# Side-chain swaps in a minibinder against an acyl-CoA thioesterase

The target was an acyl-CoA thioesterase, or possibly one domain of it, from unclassified Bacteroidota.

Target sequence: MEFKKELEDFTHIIKIPIRYNDMDTFGHVNNKAYLSYLEEARIDFHKKVFNWNGKLDFNAVVAKIEINYLKPVFYGDTLYAYTRLSNIGNKSFEITTVFVVEKTDSKLIKVSDSKVVLVTIDLKTGKTAIISETEREKLEPLLNSKS

Starting binder sequence: QLSRSIRRLYRRMMRARRAVASELGVPLEDIEVESFFPLPLKGGEPEVELDIKLAGKTIVFEAKEMKKILKKYRAERKASGEESEEEEEEEEEQ

A model of the two together, with the target as the first chain:
């Protein structure tokens, strides 16, 4: 059994700015804060992959989010989100995001993983749309990339 | 357990951070990585984009600039005799 596909698939890292308001009463990052972290990760992914400028003309909507919470994260932790494209359909694509805390000796601890399914929409009609050839050409290399 | 892809990408990000610190002439700890994105390989030297925070400002290093910085950094380390196992690993993966 080889996990070579998994090893070659992650292509995108962002630092997650943990805010004091993200804490729950136990001093851990609240589970709901991860939705904001996932939004930051997919905005930057979209920006880098599609050269998107951040305006409200984003042509995909979130259809499904799946999150596993593996270990607590504390205020002051150095948190990164590692993102890869994990699937492409006709009208949708899936990104996988793994959250990793970096400790002081460069020790990396997986603290959460997630999958987000995005569905492409036609901005003029609001209806679902097939991923355009231009968009597909930008996405498909990410499935086969080495990181 | 953390995948090899994530560990490799982390090492590449940290190498890019070190290269930028060297290029800018600032201590490594002054550079905070905000985003790291290796572009898909097309049978050549890998290209990356790096966004950093330095002195409260975001600085974007696009693929062309990062390619020059990384090439210069690699050459400087070879000249000093400081070539590392990390650099050998990257050569094996190409």

Nothing was measured: all structures and effects on binding were computed.

## 1. Positions 10 and 34

Swapping binder Y to W at position 10 (first helix) and E to R at position 34 (first strand) left the predicted interface about as stable as before. W10 still packed against target Y82, S106 and L108 but, lacking tyrosine's hydroxyl, lost the hydrogen bonds to E102 and S106. Binder R34 kept the backbone hydrogen bond to target K15. The starting design remained the parent, the best design so far.

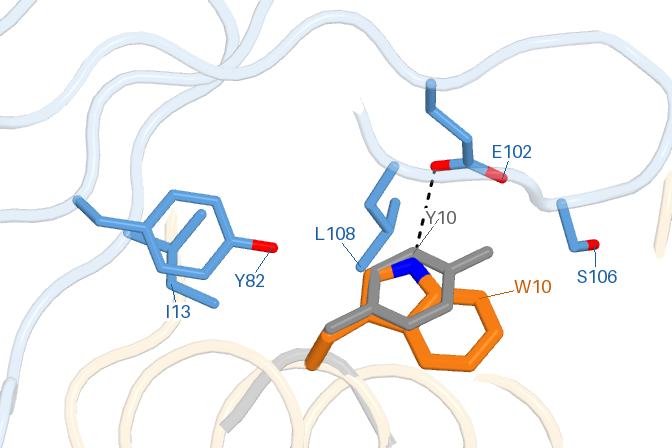
Y to W at position 10 near target Y82, E102, S106 and L108, with the old side chain gray, the new orange and target residues blue. In every panel, a dashed line is a polar contact in that particular model; a bond that most other predictions lack is treated as absent in the text.

## 2. Positions 6 and 77

For I to V at position 6 and R to F at position 77, both helical, the predicted change in binding was a decrease. Binder I6 had reached target F10, Y82 and V98, whereas the shorter valine missed V98. Position 77 made no steady contact either way, so poorer filling of this hydrophobic patch was the likelier cause. Neither swap was kept.

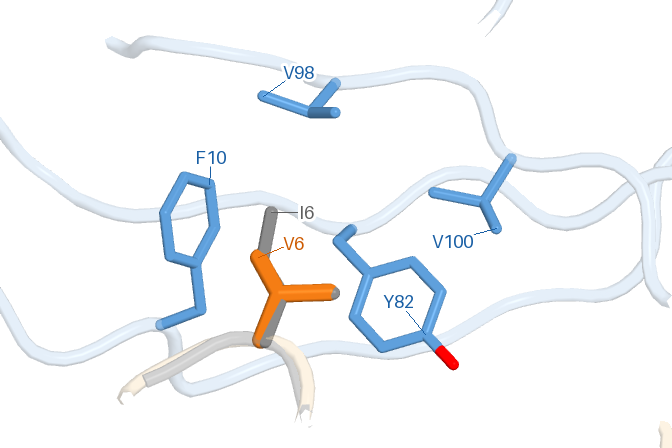
I to V at position 6 near target F10, Y82, V98 and V100.

## 3. Position 34

Judged against the parent, E to D at position 34 conferred no appreciable change in predicted binding. Both residues hydrogen-bonded to target K15 through the backbone, which does not require a particular side-chain length. The parent was retained.

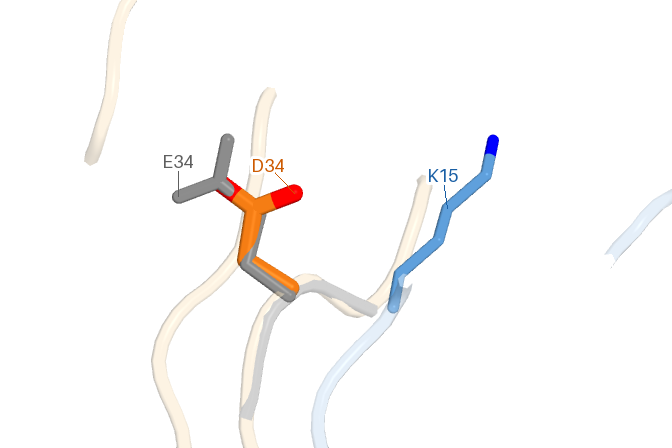
E to D at position 34 beside target K15.

## 4. Positions 34 and 37

Together, E to L at position 34 and F to Y at position 37 were predicted to strengthen binding. In the binder's first strand, L34 kept the backbone bond to target K15, and Y37 lay against T11, H12 and K48 as phenylalanine had. Binder S35 lost its hydrogen bond to target D44. These contacts did not explain the gain, but both swaps entered the new parent.

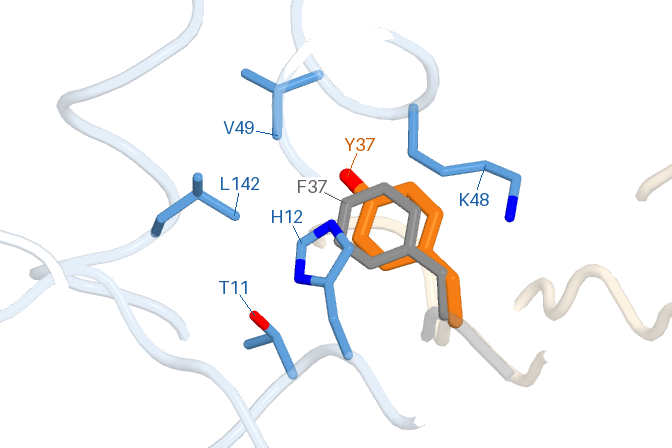
F to Y at position 37 near target T11, H12, K48 and L142.

## 5. Positions 10 and 13

In the first helix, Y to Q at position 10 with M to L at position 13 seemed to hurt predicted binding severely. The variant could not be placed reliably on the target. Binder Y10 had covered target Y82, E102, S106 and L108, while M13 had met I13 and Y80. Losing the ring, methionine's flexible reach, or both may have undermined this face. The pair was dropped.

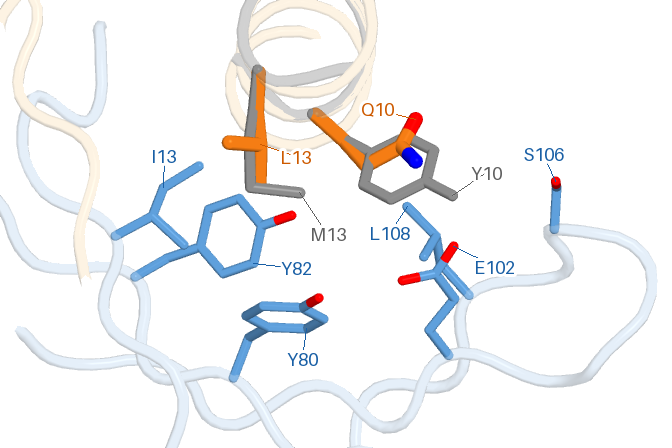
Y to Q at position 10 and M to L at position 13 near target I13, Y80, Y82 and L108.

## 6. Positions 2 and 12

The modelled interface was less stable after L to Q at position 2 and R to Y at position 12. Binder L2, in the N-terminal loop, had rested on target V100, L108 and K110; polar glutamine only grazed K110. Helical Y12 hydrogen-bonded to the backbone of target E2, where arginine had merely brushed S147, and the binder shifted. Lost hydrophobic packing may have outweighed the new contacts, and the parent stood.

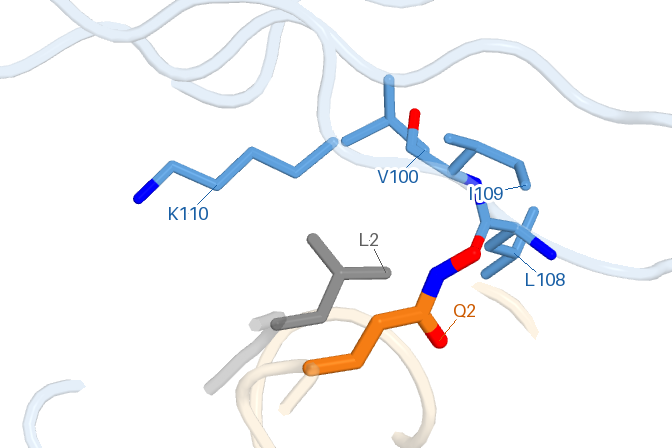
L to Q at position 2 near target V100, L108 and K110.

## 7. Positions 1 and 49

For Q to K at position 1 and E to L at position 49, the predicted change in binding was negligible. The binder's first residue only skimmed target K110 in either form, and L49, in the second strand, lost a marginal contact with K48. Both sites appeared peripheral, and neither swap was carried forward.

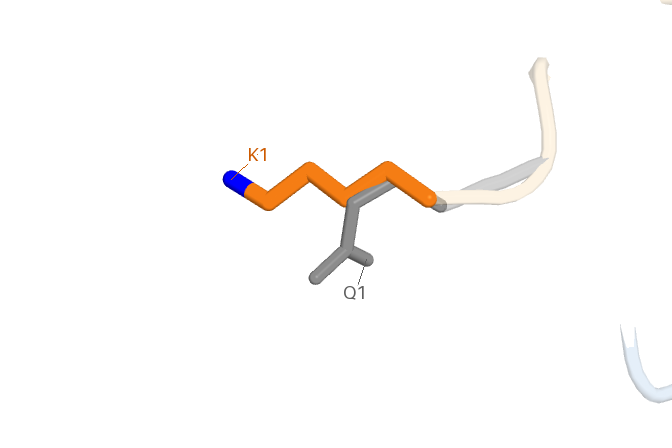
Q to K at position 1, with no target residue close enough to draw.

## 8. Positions 9 and 10

Relative to the parent, L to Y at position 9 with Y to H at position 10 greatly diminished predicted binding. No dependable bound arrangement emerged. Binder L9 had nestled among target F10, T11, I13 and Y82, where tyrosine may have been too bulky. Histidine may also have been too short to replace Y10 against target E102 and L108. Both swaps were discarded.

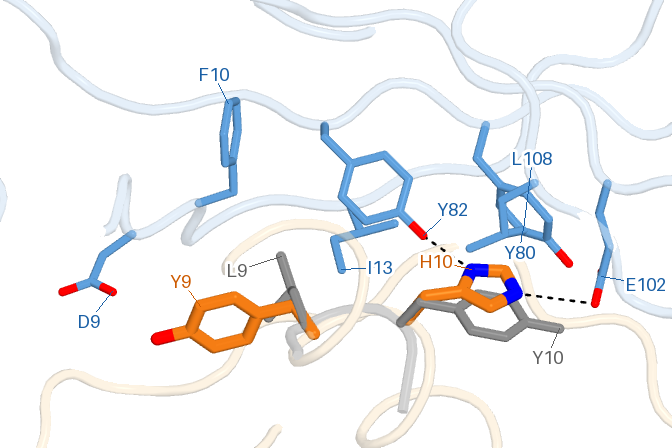
L to Y at position 9 and Y to H at position 10 near target F10, I13, Y82 and E102.

## 9. Position 2

On its own, L to F at position 2 was predicted to weaken binding. Phenylalanine touched the same target residues, V100, L108 and K110, and binder S35 regained its bond to target D44. The contacts offered no explanation, although a rigid ring may have fitted less well than leucine. The parent kept L2.

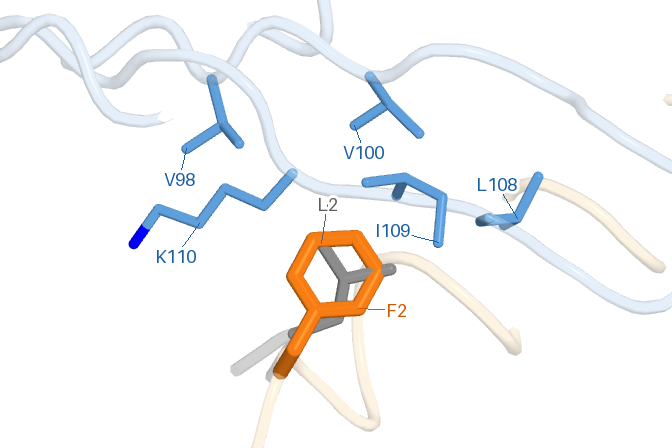
L to F at position 2 near target V100, L108 and K110.

## 10. Positions 6 and 8

Combining I to R at position 6 with R to E at position 8 appeared highly damaging to predicted binding. The binder's placement became uncertain. Its R8 had scarcely met target S147, but I6 had occupied the hydrophobic patch of F10, Y82 and V98. Introducing a charge there was the more probable cause, and the parent was unchanged.

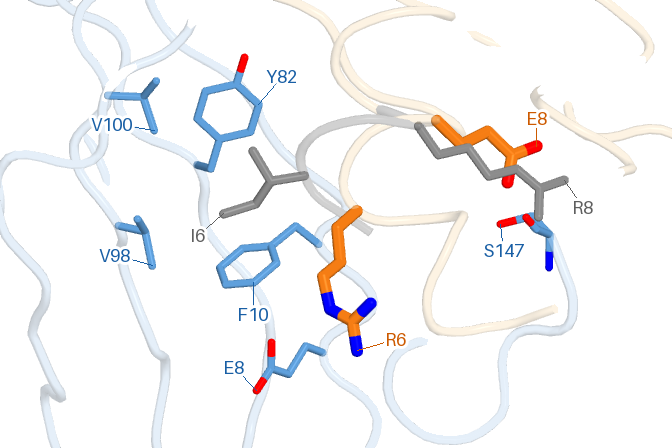
I to R at position 6 and R to E at position 8, overlaid on the parent's pose near target F10, Y82, V98 and S147.

## 11. Positions 5 and 36

After S to F at position 5 and F to L at position 36, the modelled interface was far less stable. At the start of the binder's first helix, F5 lay against target L7, E8 and D9 but lost serine's hydrogen bond to the F10 backbone. Binder L36 preserved both packing and backbone bonding with target I13. Either the lost hydroxyl or the lost ring could have mattered, and neither swap was kept.

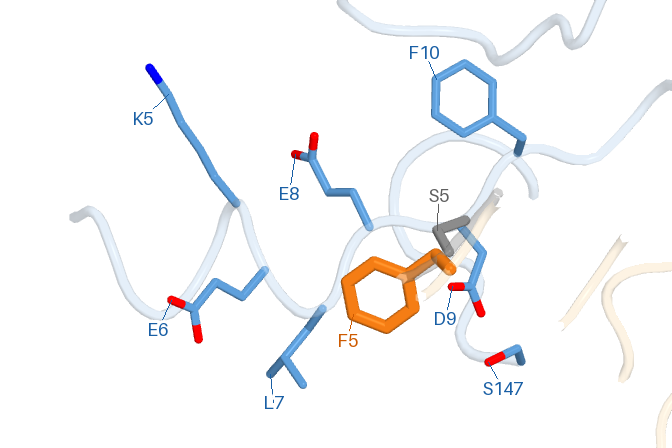
S to F at position 5 near target L7, E8, D9 and F10.

## 12. Positions 9 and 35

For L to F at position 9 and S to V at position 35, the prediction was a large decrease in binding. No convincing complex was obtained. As in step 8, a ring may have crowded the leucine site beside target F10 and I13, while valine could not reproduce the hydrogen bond from binder S35 to target K48. The pair was set aside.

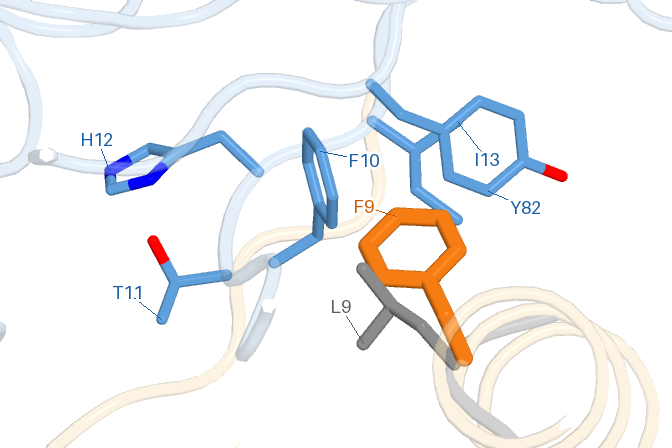
L to F at position 9, overlaid on the parent's pose near target F10, T11, I13 and Y82.

## 13. Position 58

Compared with the parent, T to D at position 58, in the third strand, conferred improved predicted binding. Neither residue contacted the target steadily, suggesting an indirect effect. Binder Y37 gained packing and a hydrogen bond with target D44, and binder E49 formed a salt bridge with K48, although binder S5 and L9 lost some contacts. This variant became the parent.

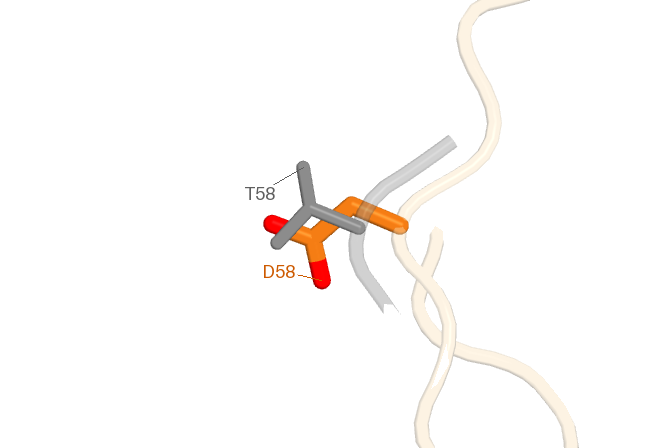
T to D at position 58, with no target residue close enough to draw.

## 14. Positions 8 and 36

The swaps R to L at position 8 and F to S at position 36 were predicted to weaken binding sharply. Binder L8 lost arginine's contact with target L7, and the new interactions with target D44 and the E49 salt bridge disappeared. Binder S36 still paired with target I13, but offered much less nonpolar surface. With step 11, this suggested a preference for F36, though it was never swapped alone. The parent was retained.

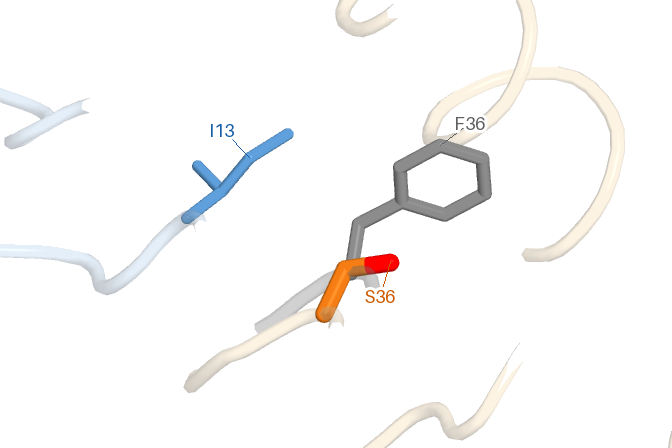
F to S at position 36 beside target I13.

## 15. Positions 37 and 38

Y to F at position 37 with P to A at position 38 seemed to help predicted binding. The binder shifted, and F37 exchanged contacts with target D44 for packing on T11 and L142, keeping H12 and K48. Binder P38 had only leaned on target T11, whereas A38 formed a backbone hydrogen bond with it. Alanine has the amide hydrogen that proline lacks, so it plausibly extended the strand pairing. Both swaps were carried forward.

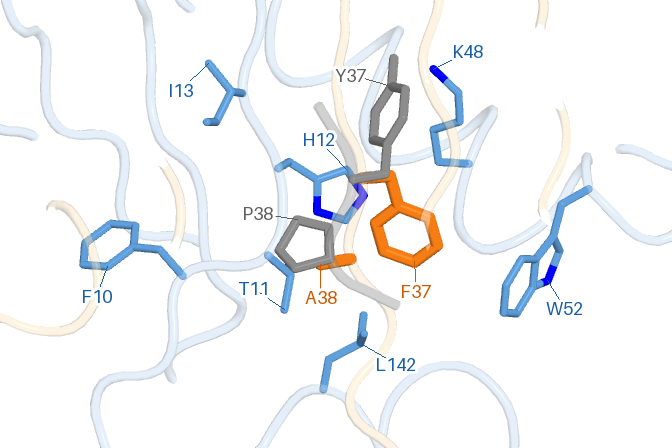
Y to F at position 37 and P to A at position 38 near target T11, H12, K48 and L142.

## 16. Position 9

With L to N at position 9, the predicted interface was about as stable as the parent's. Asparagine gave up packing on target H12 and I13 but hydrogen-bonded to D9 and the F10 backbone. These bonds may have compensated, suggesting that size mattered more here than hydrophobicity. The parent kept L9.

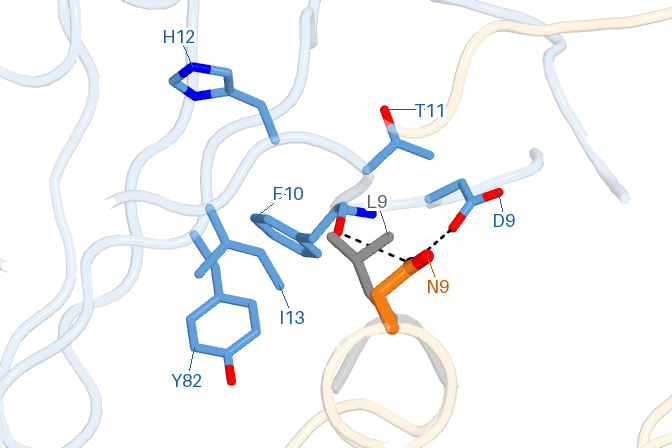
L to N at position 9 near target D9, F10, H12 and I13.

## 17. Positions 34 and 35

For L to F at position 34 and S to A at position 35, predicted binding fell steeply. The variant had no trustworthy position on the target. Alanine removed the hydroxyl through which binder S35 had bonded to target D44 and K48. Because position 34 had tolerated several residues, that loss was the likelier cause, although the added ring could not be excluded. Neither swap was kept.

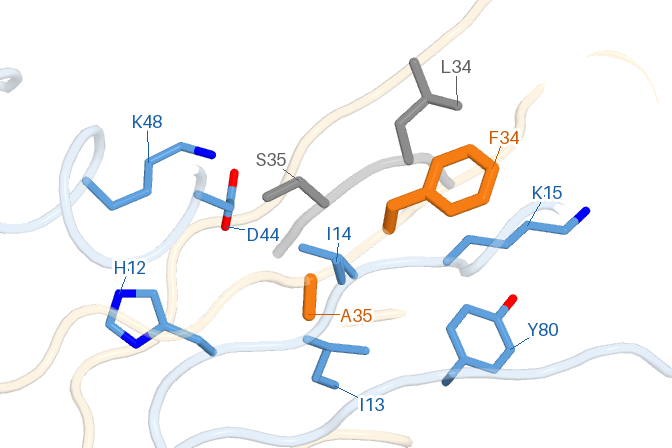
L to F at position 34 and S to A at position 35, overlaid on the parent's pose near target K15, D44 and K48.

## The resulting design

The best design came from step 15, with a confidently modelled interface and far better predicted binding than the start. It retained E to L at position 34, P to A at position 38 and T to D at position 58; position 37 had returned to F.

Final binder sequence: QLSRSIRRLYRRMMRARRAVASELGVPLEDIEVLSFFALPLKGGEPEVELDIKLAGKDIVFEAKEMKKILKKYRAERKASGEESEEEEEEEEEQ

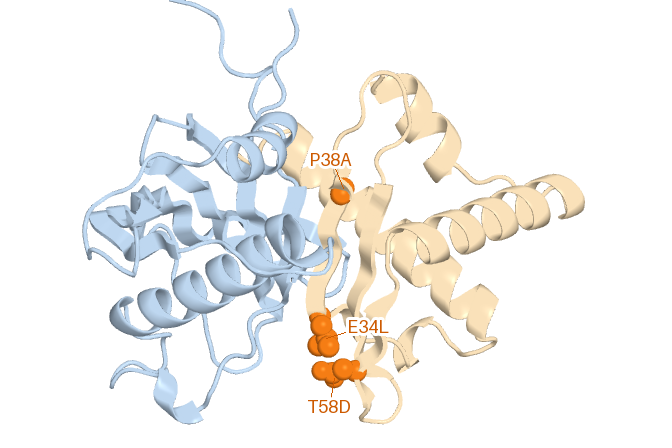
The final complex, with the target pale blue, the binder pale orange and side chains differing from the start as orange spheres.

The predictions favored a binder strand pairing with target K15, I13 and T11 through the backbones of positions 34, 36 and 38, with alanine rather than proline at 38. Along it, they favored a hydroxyl at 35 for target D44 and K48, and aromatic residues at 36 and 37. Away from the interface, aspartate was preferred to threonine at 58.

On the helical side, they favored binder L2 against target V100 and L108, I6 against F10, Y82 and V98, and a large aromatic residue at 10 against Y82 and L108. Small, polar S5, leucine or asparagine at 9, and M13 completed this face. The predictions argued against phenylalanine at 2 and, from paired swaps only, against a polar residue at 2, a shorter or charged one at 6, rings at 9 and removal of the hydroxyl at 35.